Client: The target is the nickel-responsive regulator from Thermofilaceae, with this sequence: MSPRSGEHYNQYCSIVLWRRVRMRRVSVTLPDEIYKALEELEAKTRIANRSRLVGDAVMLLYNQTLEDDAVYAGGLVVVYDHSRGETVYGVVDAQHDYTDLVRGSIHVHLTEEKCVEVIAVQGKGAEIKELASRLRRVSGVITVQHSLVRL

The starting minibinder is: SALDRRIAAAIQPFADVWDAELLELKRELAERGVSPDDARRIVKAFNREKKRELKELIRRLRAQ

Folding the sequences together gives this model.
Amino acid sequence: MSPRSGEHYNQYCSIVLWRRVRMRRVSVTLPDEIYKALEELEAKTRIANRSRLVGDAVMLLYNQTLEDDAVYAGGLVVVYDHSRGETVYGVVDAQHDYTDLVRGSIHVHLTEEKCVEVIAVQGKGAEIKELASRLRRVSGVITVQHSLVRL
Amino acid sequence: SALDRRIAAAIQPFADVWDAELLELKRELAERGVSPDDARRIVKAFNREKKRELKELIRRLRAQ
């Protein structure tokens, strides 16, 4: 047993033996694009343990969770299939239900089928989460991410 | 489908005009000193009409 911080001895040893780390198994299926990104991250970060890499990614996202009552400003980044009328309608419809929140948007056409829209927002975390969730439910929306600062 | 692509292509310029109209409306309401509550009500009514017009545009395209 390696030396511990010397100020605390038998009492802490008993507590530590009582607290075992539990490992839980989960199995997931990933789209090819996301699986490729996972492989690239493994290579780039030199994190040889896939479980640790996934855990780090989960905690990164968890720590970005918006607080309902806090006020934020920034952008939602929405990637969607703009060749589908249903999808484009849903994205436009959602934005115009949140006009107190939405300050503007920029459309970037990536391909004939794929668009990135940056939606400028300012408002409470609860409302931003509502809009983001609404957008994620639109058929043909691929991803919704945010880049926000707390005011 | 080709129809679906035409619908998608028609919605975008409609939405661009709508956003410009909304910005102008909000600017005019602020210049006239309209209360925040009245401004929200007026904007809601405007957006309701624009949604009706968008649905009508889509209906016409589907009827071709």

Consultant: Every structure and binding outcome here is a computed prediction, and none comes from an assay.

Client: Predict the consequence of binder mutations A8L/D19E/L54W for target engagement.

Consultant: Probably much weaker engagement. In the starting design, A8 on the first helix rests against target S83 and R84, D19 hydrogen-bonds to target H96, and L54 on the second helix meets target Y89. All three side chains grow, so crowding is plausible, but the variant has no reliable pose to check. The start remains the baseline.

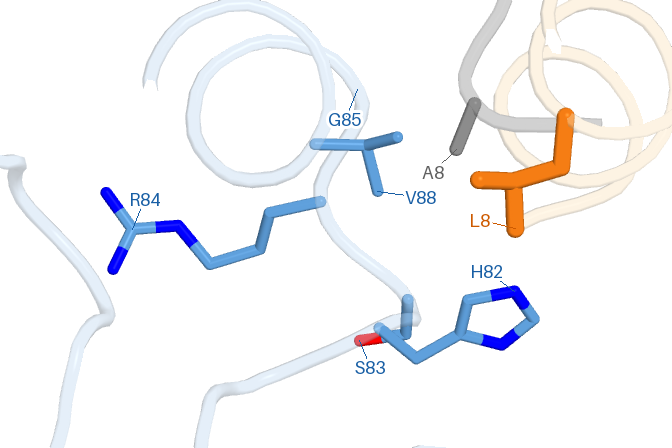
A8L near target S83, R84 and G85, with the old side chain gray, the new one orange and target residues blue. Dashes in these pictures mark polar contacts in a single prediction; the text counts only contacts that most of the models share.

Client: Estimate whether D4E/D19I/L54F improves, impairs, or maintains binding.

Consultant: It likely impairs binding severely. Binder D4 lies against target R84 and hydrogen-bonds to the G85 backbone, a geometry that longer glutamate may not reproduce. Isoleucine cannot make D19's hydrogen bond, and phenylalanine adds bulk at 54. No credible pose emerges to separate these possibilities.

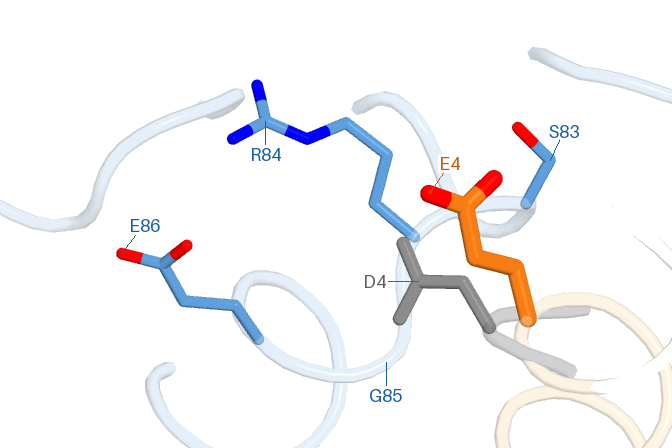
D4E, laid onto the earlier pose, near target R84 and G85.

Client: Say whether A8K/L22W/K51A hurts or helps binding.

Consultant: It is predicted to hurt greatly. Binder K51 forms salt bridges with target D93 and D97, which alanine cannot do. Position 8 and position 22, which only grazes target H96 and T99, both become larger. Losing the charge pairing is a reasonable suspect, though the variant's placement is too uncertain to tell.

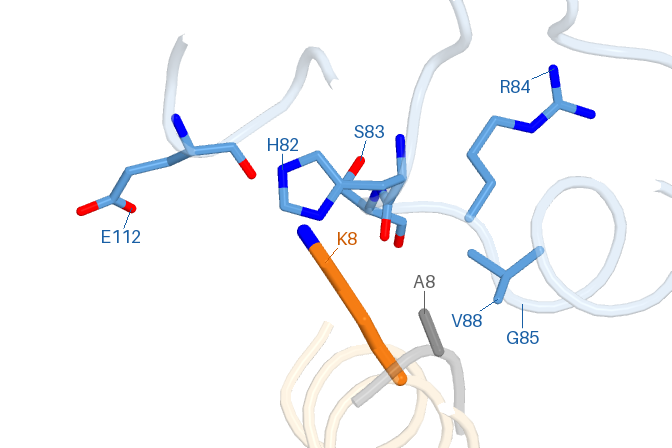
A8K, laid onto the earlier pose, near target S83, R84 and E112.

Client: Does the R5I/L54F/I58V variant weaken or strengthen association with the target?

Consultant: It is expected to weaken it sharply, leaving no dependable pose. Binder L54 and I58 both sit against target Y89, so enlarging one and shortening the other may spoil their fit around the ring. R5, lightly touching target S83 and E113, also loses its charge.

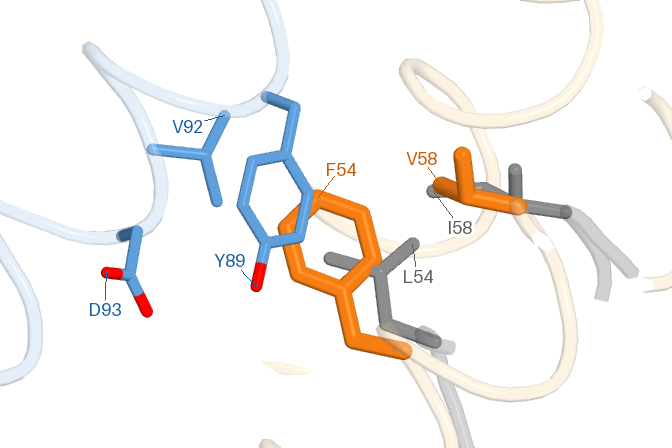
L54F and I58V beside target Y89, V92 and D93.

Client: What does L3Q/Q12M/N47V do to engagement?

Consultant: Probably stronger engagement, and this design becomes the baseline. Binder Q12 only brushes target Y80, V88 and H107, whereas M12 settles against V88 and H107. V47 likewise rests on target H96, which N47 hardly reaches. Nonpolar side chains seem to cover these surfaces better, though neither mutation is tested alone. Position 3 has no lasting contact either way, and binder K51 now lies near the like-charged target R134.

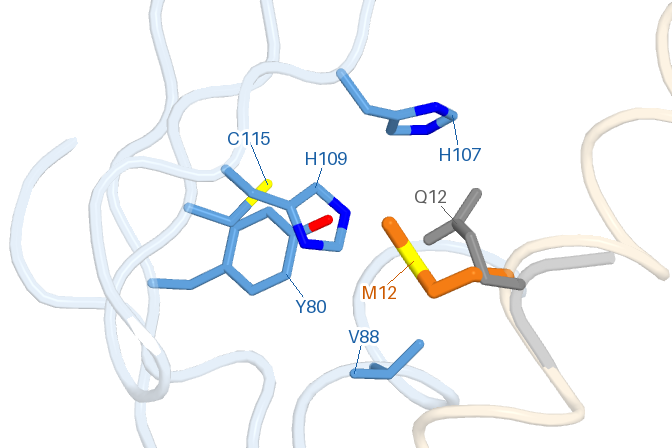
Q12M among target Y80, V88, H107 and H109.

Client: Would A15G/L22V/L23Q improve, impair, or maintain binding?

Consultant: It likely impairs binding heavily. Binder Q23 gains a hydrogen bond to the target V102 backbone and contact with R103. However, G15 nearly lets go of target V92, binder positions 22 and 43 both lose target T99, and binder K26 approaches the positive R103. The lost packing may outweigh the gains in this setting.

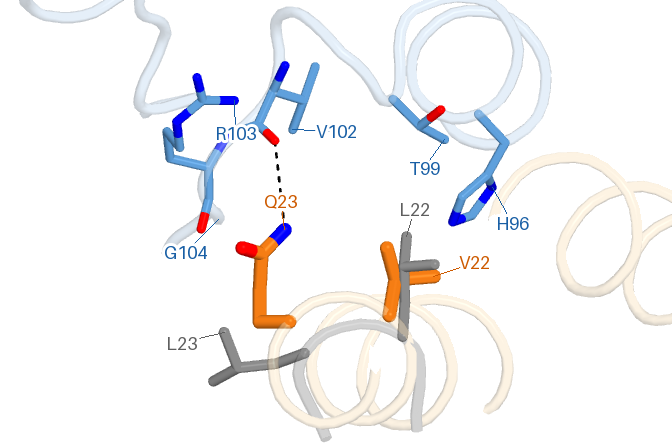
L23Q and L22V near target T99, V102 and R103.

Client: Does D16E/K51R/K55L hurt or help?

Consultant: It hurts badly in the prediction, with no trustworthy pose. In the baseline, binder D16 hydrogen-bonds to target H107, K55 lies on target Y89, and K51 bonds to the target D93 backbone alongside its salt bridges. D16E and K51R preserve charge but alter reach and shape, which may matter for such directional contacts.

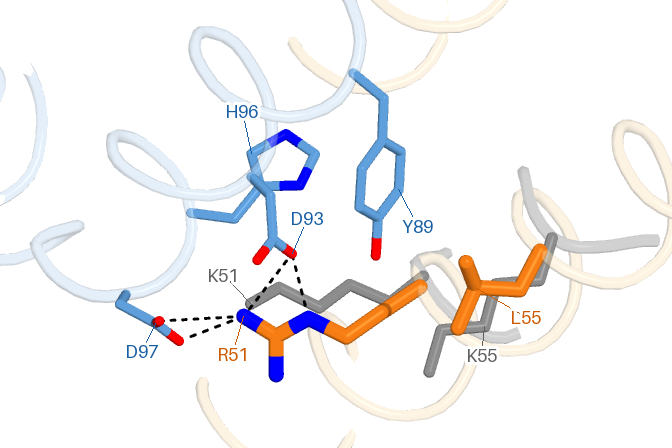
K51R and K55L near target Y89, D93 and D97.

Client: Does R5Y/K26H/L54M weaken or strengthen the association?

Consultant: The predicted association is far weaker. Binder R5 now has a salt bridge to target E113 that tyrosine cannot keep, and histidine may be too short for K26's hydrogen bond to the target T99 backbone. M54 also changes the side chain facing target Y89. Without a settled pose, these remain inferences.

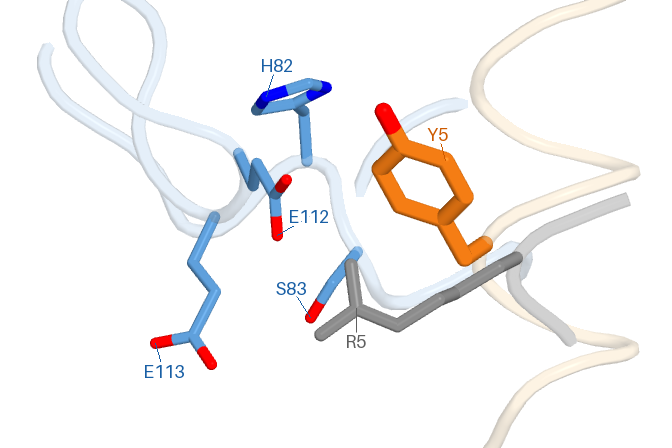
R5Y near target S83, E112 and E113.

Client: Predict how D16E/K55Y/I58F affects engagement.

Consultant: Probably much weaker engagement. Binder E16 loses the bond to target H107, and Y55 only skims target Y89. F58 keeps Y89 and adds target E86, but binder A8, W18 and V43 lose target S83, V92 and T99, respectively. Binder L54 and V47 pick up V92 and T99, which suggests a shifted fit that fails to repay the losses.

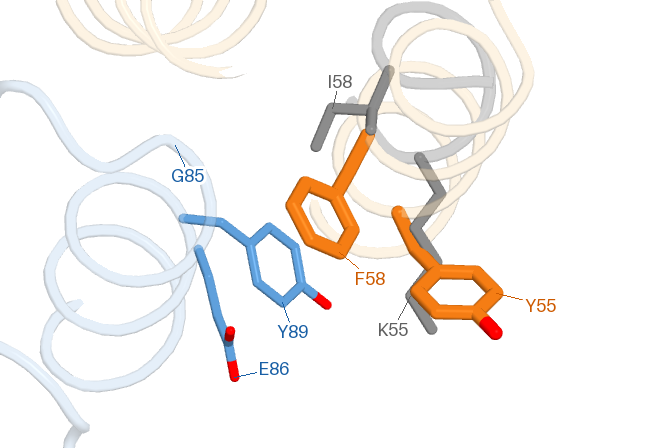
I58F and K55Y near target E86 and Y89.

Client: Estimate the effect of A15G/W18L/D19S on binding.

Consultant: It likely improves binding, and the baseline takes on all three mutations. Binder L18 keeps target H96 while giving up V92, S19 preserves the hydrogen bond to H96, and G15 touches both only lightly. Further along the helix, binder I11 gains target G85, and M12 gains target Y80 and H82. Smaller side chains may let the helix seat better. A15G also appears in an earlier losing design, so its surroundings seem to matter.

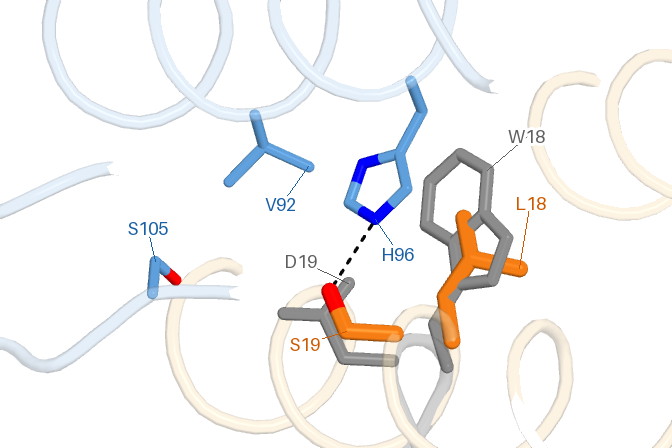
W18L and D19S near target V92 and H96.

Client: Say whether M12Q/L18W/E49R hurts or helps.

Consultant: It is predicted to hurt a great deal. Binder Q12 hydrogen-bonds to target Y80 and H109 but covers less of that patch than methionine. W18 reaches target Q95 and T99 and bonds to H96, while binder S19 loses its H96 bond and I11 loses target G85. Position 49 stays off the target. The new hydrogen bonds apparently do not make up for the disturbed fit.

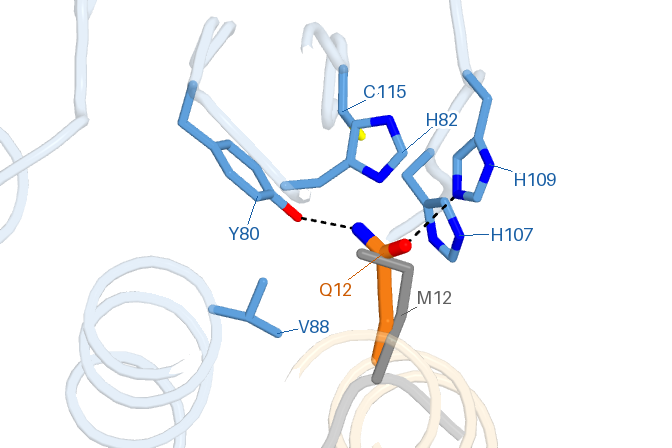
M12Q among target Y80, V88, H107 and H109.

Client: Is the association weaker or stronger with D4L/I11V/K51R?

Consultant: It is modelled as far weaker, and the binder adopts a different pose. Binder L4 leaves target R84 and G85 for V79, L110 and I142. V11 meets target V77 and V116 instead of the surface around V88 and Y89. R51 trades the acidic pair for target I106 and the H107 backbone. The original residues may together help specify where the binder sits.

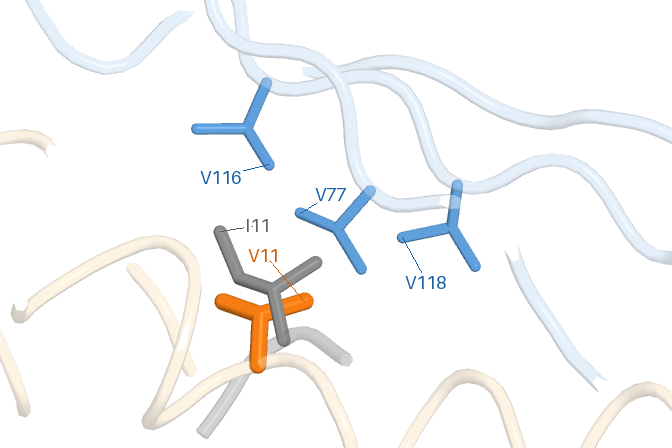
I11V near target V77, V116 and V118, with the old binder laid onto the new pose.

Client: What is the consequence of R5I/L18R/L22G for engagement?

Consultant: Probably far weaker engagement, with no convincing pose. Binder I5 cannot pair with target E113, R18 brings a charge to where leucine covers target H96, and glycine at 22 may destabilize the helix. Any of these could contribute.

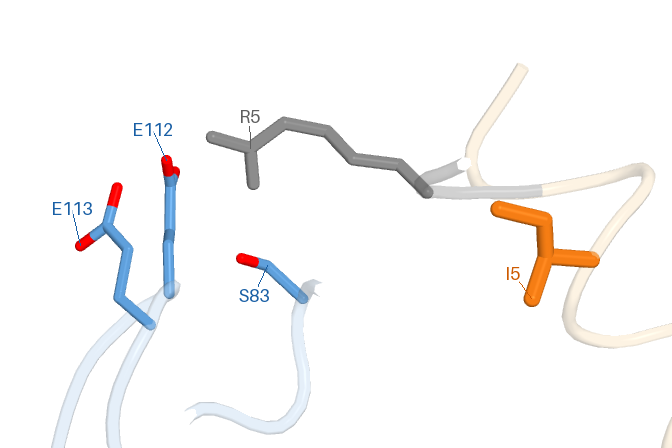
R5I, laid onto the earlier pose, near target S83 and E113.

Client: Does L18R/L23Q/K26R improve, impair, or maintain binding?

Consultant: It likely impairs binding severely, despite new polar contacts. Binder R18 hydrogen-bonds to target H96, Q23 bonds to the target R103 backbone, and R26 adds a salt bridge to target D100, though close to the positive R103. Meanwhile binder S19 loses its H96 bond, R40 loses D100, and I11 loses target G85. The arginines may simply displace existing partners.

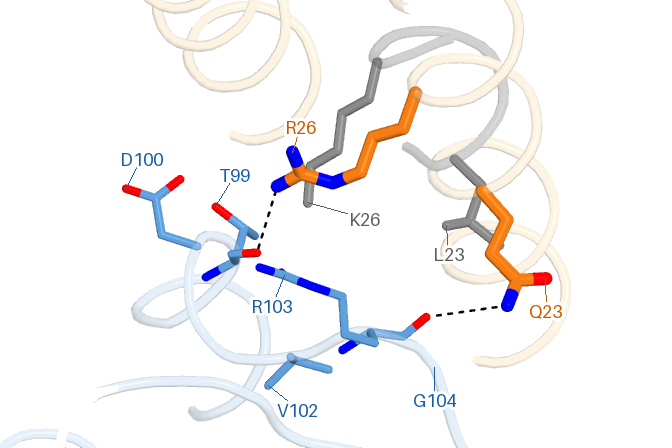
K26R and L23Q near target T99, D100 and R103.

Client: Does P13A/L22V/L23Q hurt or help?

Consultant: It is predicted to help, and all three mutations join the baseline. Binder V22 rests on target T99 and Q23 on target R103, where the leucines make only glancing contact. Binder K26 adds a hydrogen bond to the target V102 backbone, and R40 a salt bridge to target D100. A13 makes no stable contact, but replacing proline may regularize the helix. L22V/L23Q appears earlier in a losing design, so it may depend on A13 or on the smaller residues at 18 and 19.

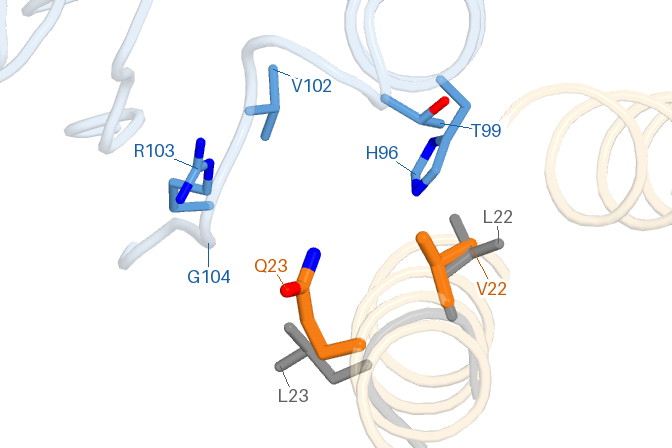
L22V and L23Q near target H96, T99 and R103.

Client: Does V22T/V47I/K51F weaken or strengthen the association?

Consultant: It is expected to weaken it greatly, and no pose is reliable. Binder F51 cannot form salt bridges with target D93 and D97. T22 puts a hydroxyl into a packing contact with target T99, and I47 adds bulk at target H96. Every design that replaces K51 fares poorly, although each carries other mutations too.

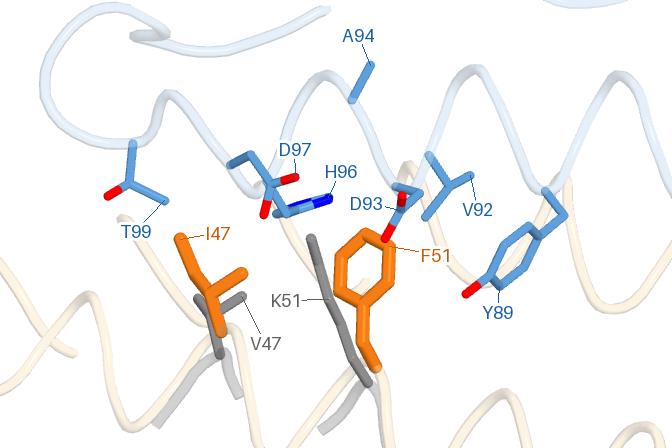
K51F and V47I, laid onto the earlier pose, near target D93, H96 and D97.

Client: Predict the consequence of R5A/A8T/K55D for engagement.

Consultant: Probably weaker engagement, though less drastically than in the other losses. Binder A5 gives up target S83 and the E113 salt bridge, and K51 slips off target H96. T8 moves from target S83 and R84 to G85 and V88, bonding to the G85 backbone, while D55 hydrogen-bonds to target Y89. These bonds seem insufficient to cover what is lost.

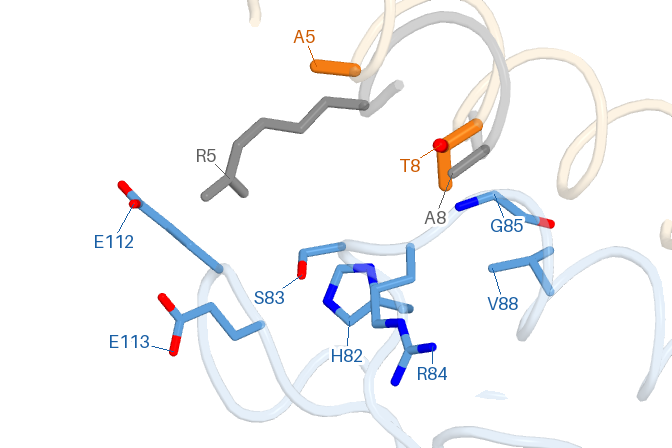
A8T and R5A near target S83, G85, V88 and E113.

Client: Estimate whether I11L/D16Y/S19F improves, impairs, or maintains binding.

Consultant: It likely impairs binding severely. Large rings replace the small binder residues that hydrogen-bond to target H107 and H96, and L11 reshapes the contact with target G85, V88 and Y89. Crowding and lost bonds are plausible causes, but there is no dependable pose to confirm them.

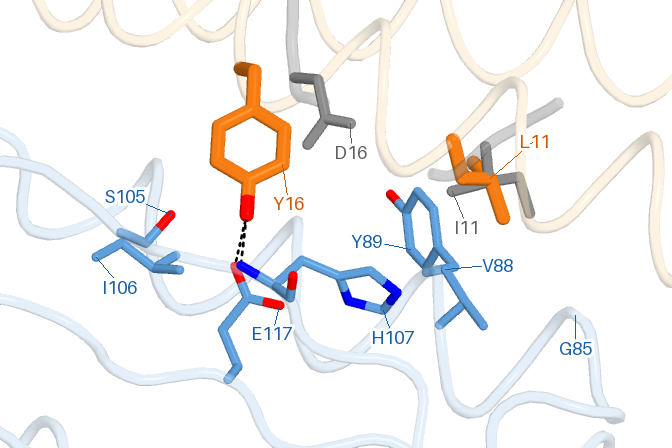
I11L and D16Y near target V88, Y89 and H107.

Client: Which design is best overall?

Consultant: The one combining L3Q/Q12M/N47V, A15G/W18L/D19S and P13A/L22V/L23Q. It is predicted to bind far better than the start, with a confidently modelled interface. Its sequence is: SAQDRRIAAAIMAFGDVLSAEVQELKRELAERGVSPDDARRIVKAFVREKKRELKELIRRLRAQ

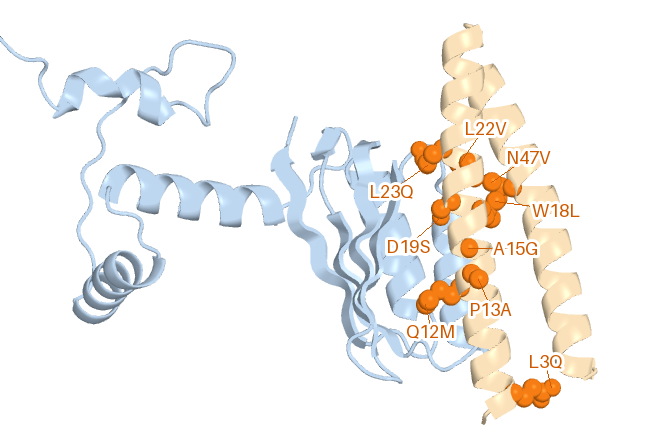
The final complex, with the target pale blue, the binder pale orange and side chains that differ from the start as orange spheres.

Client: What does this target want from a binder?

Consultant: The predictions favor moderately sized nonpolar side chains. Binder I11 covers target G85, V88 and Y89, and M12 covers target Y80, V88, H107 and H109. Binder L18 and V47 meet target H96, V22 and V43 meet target T99, and L54 and I58 meet target Y89. Position 8 stays small beside target S83 and R84.

Around that packing, they favor short hydrogen-bonding side chains: binder D4 for the target G85 backbone, D16 for H107 and S19 for H96. Positive binder residues suit the target's acids, with R5 at E113, R40 at D100 and K51 at D93 and D97. Binder K26 reaches the target backbone at T99 and V102, while Q23 lies against R103.

They disfavor added bulk at binder positions 8, 18, 19 and 54, replacing R5 or K51, and gaining polar contacts at the expense of established ones. Because the mutations come in groups, these preferences are inferences about combinations, and the same mutation can fare differently as its neighbors change.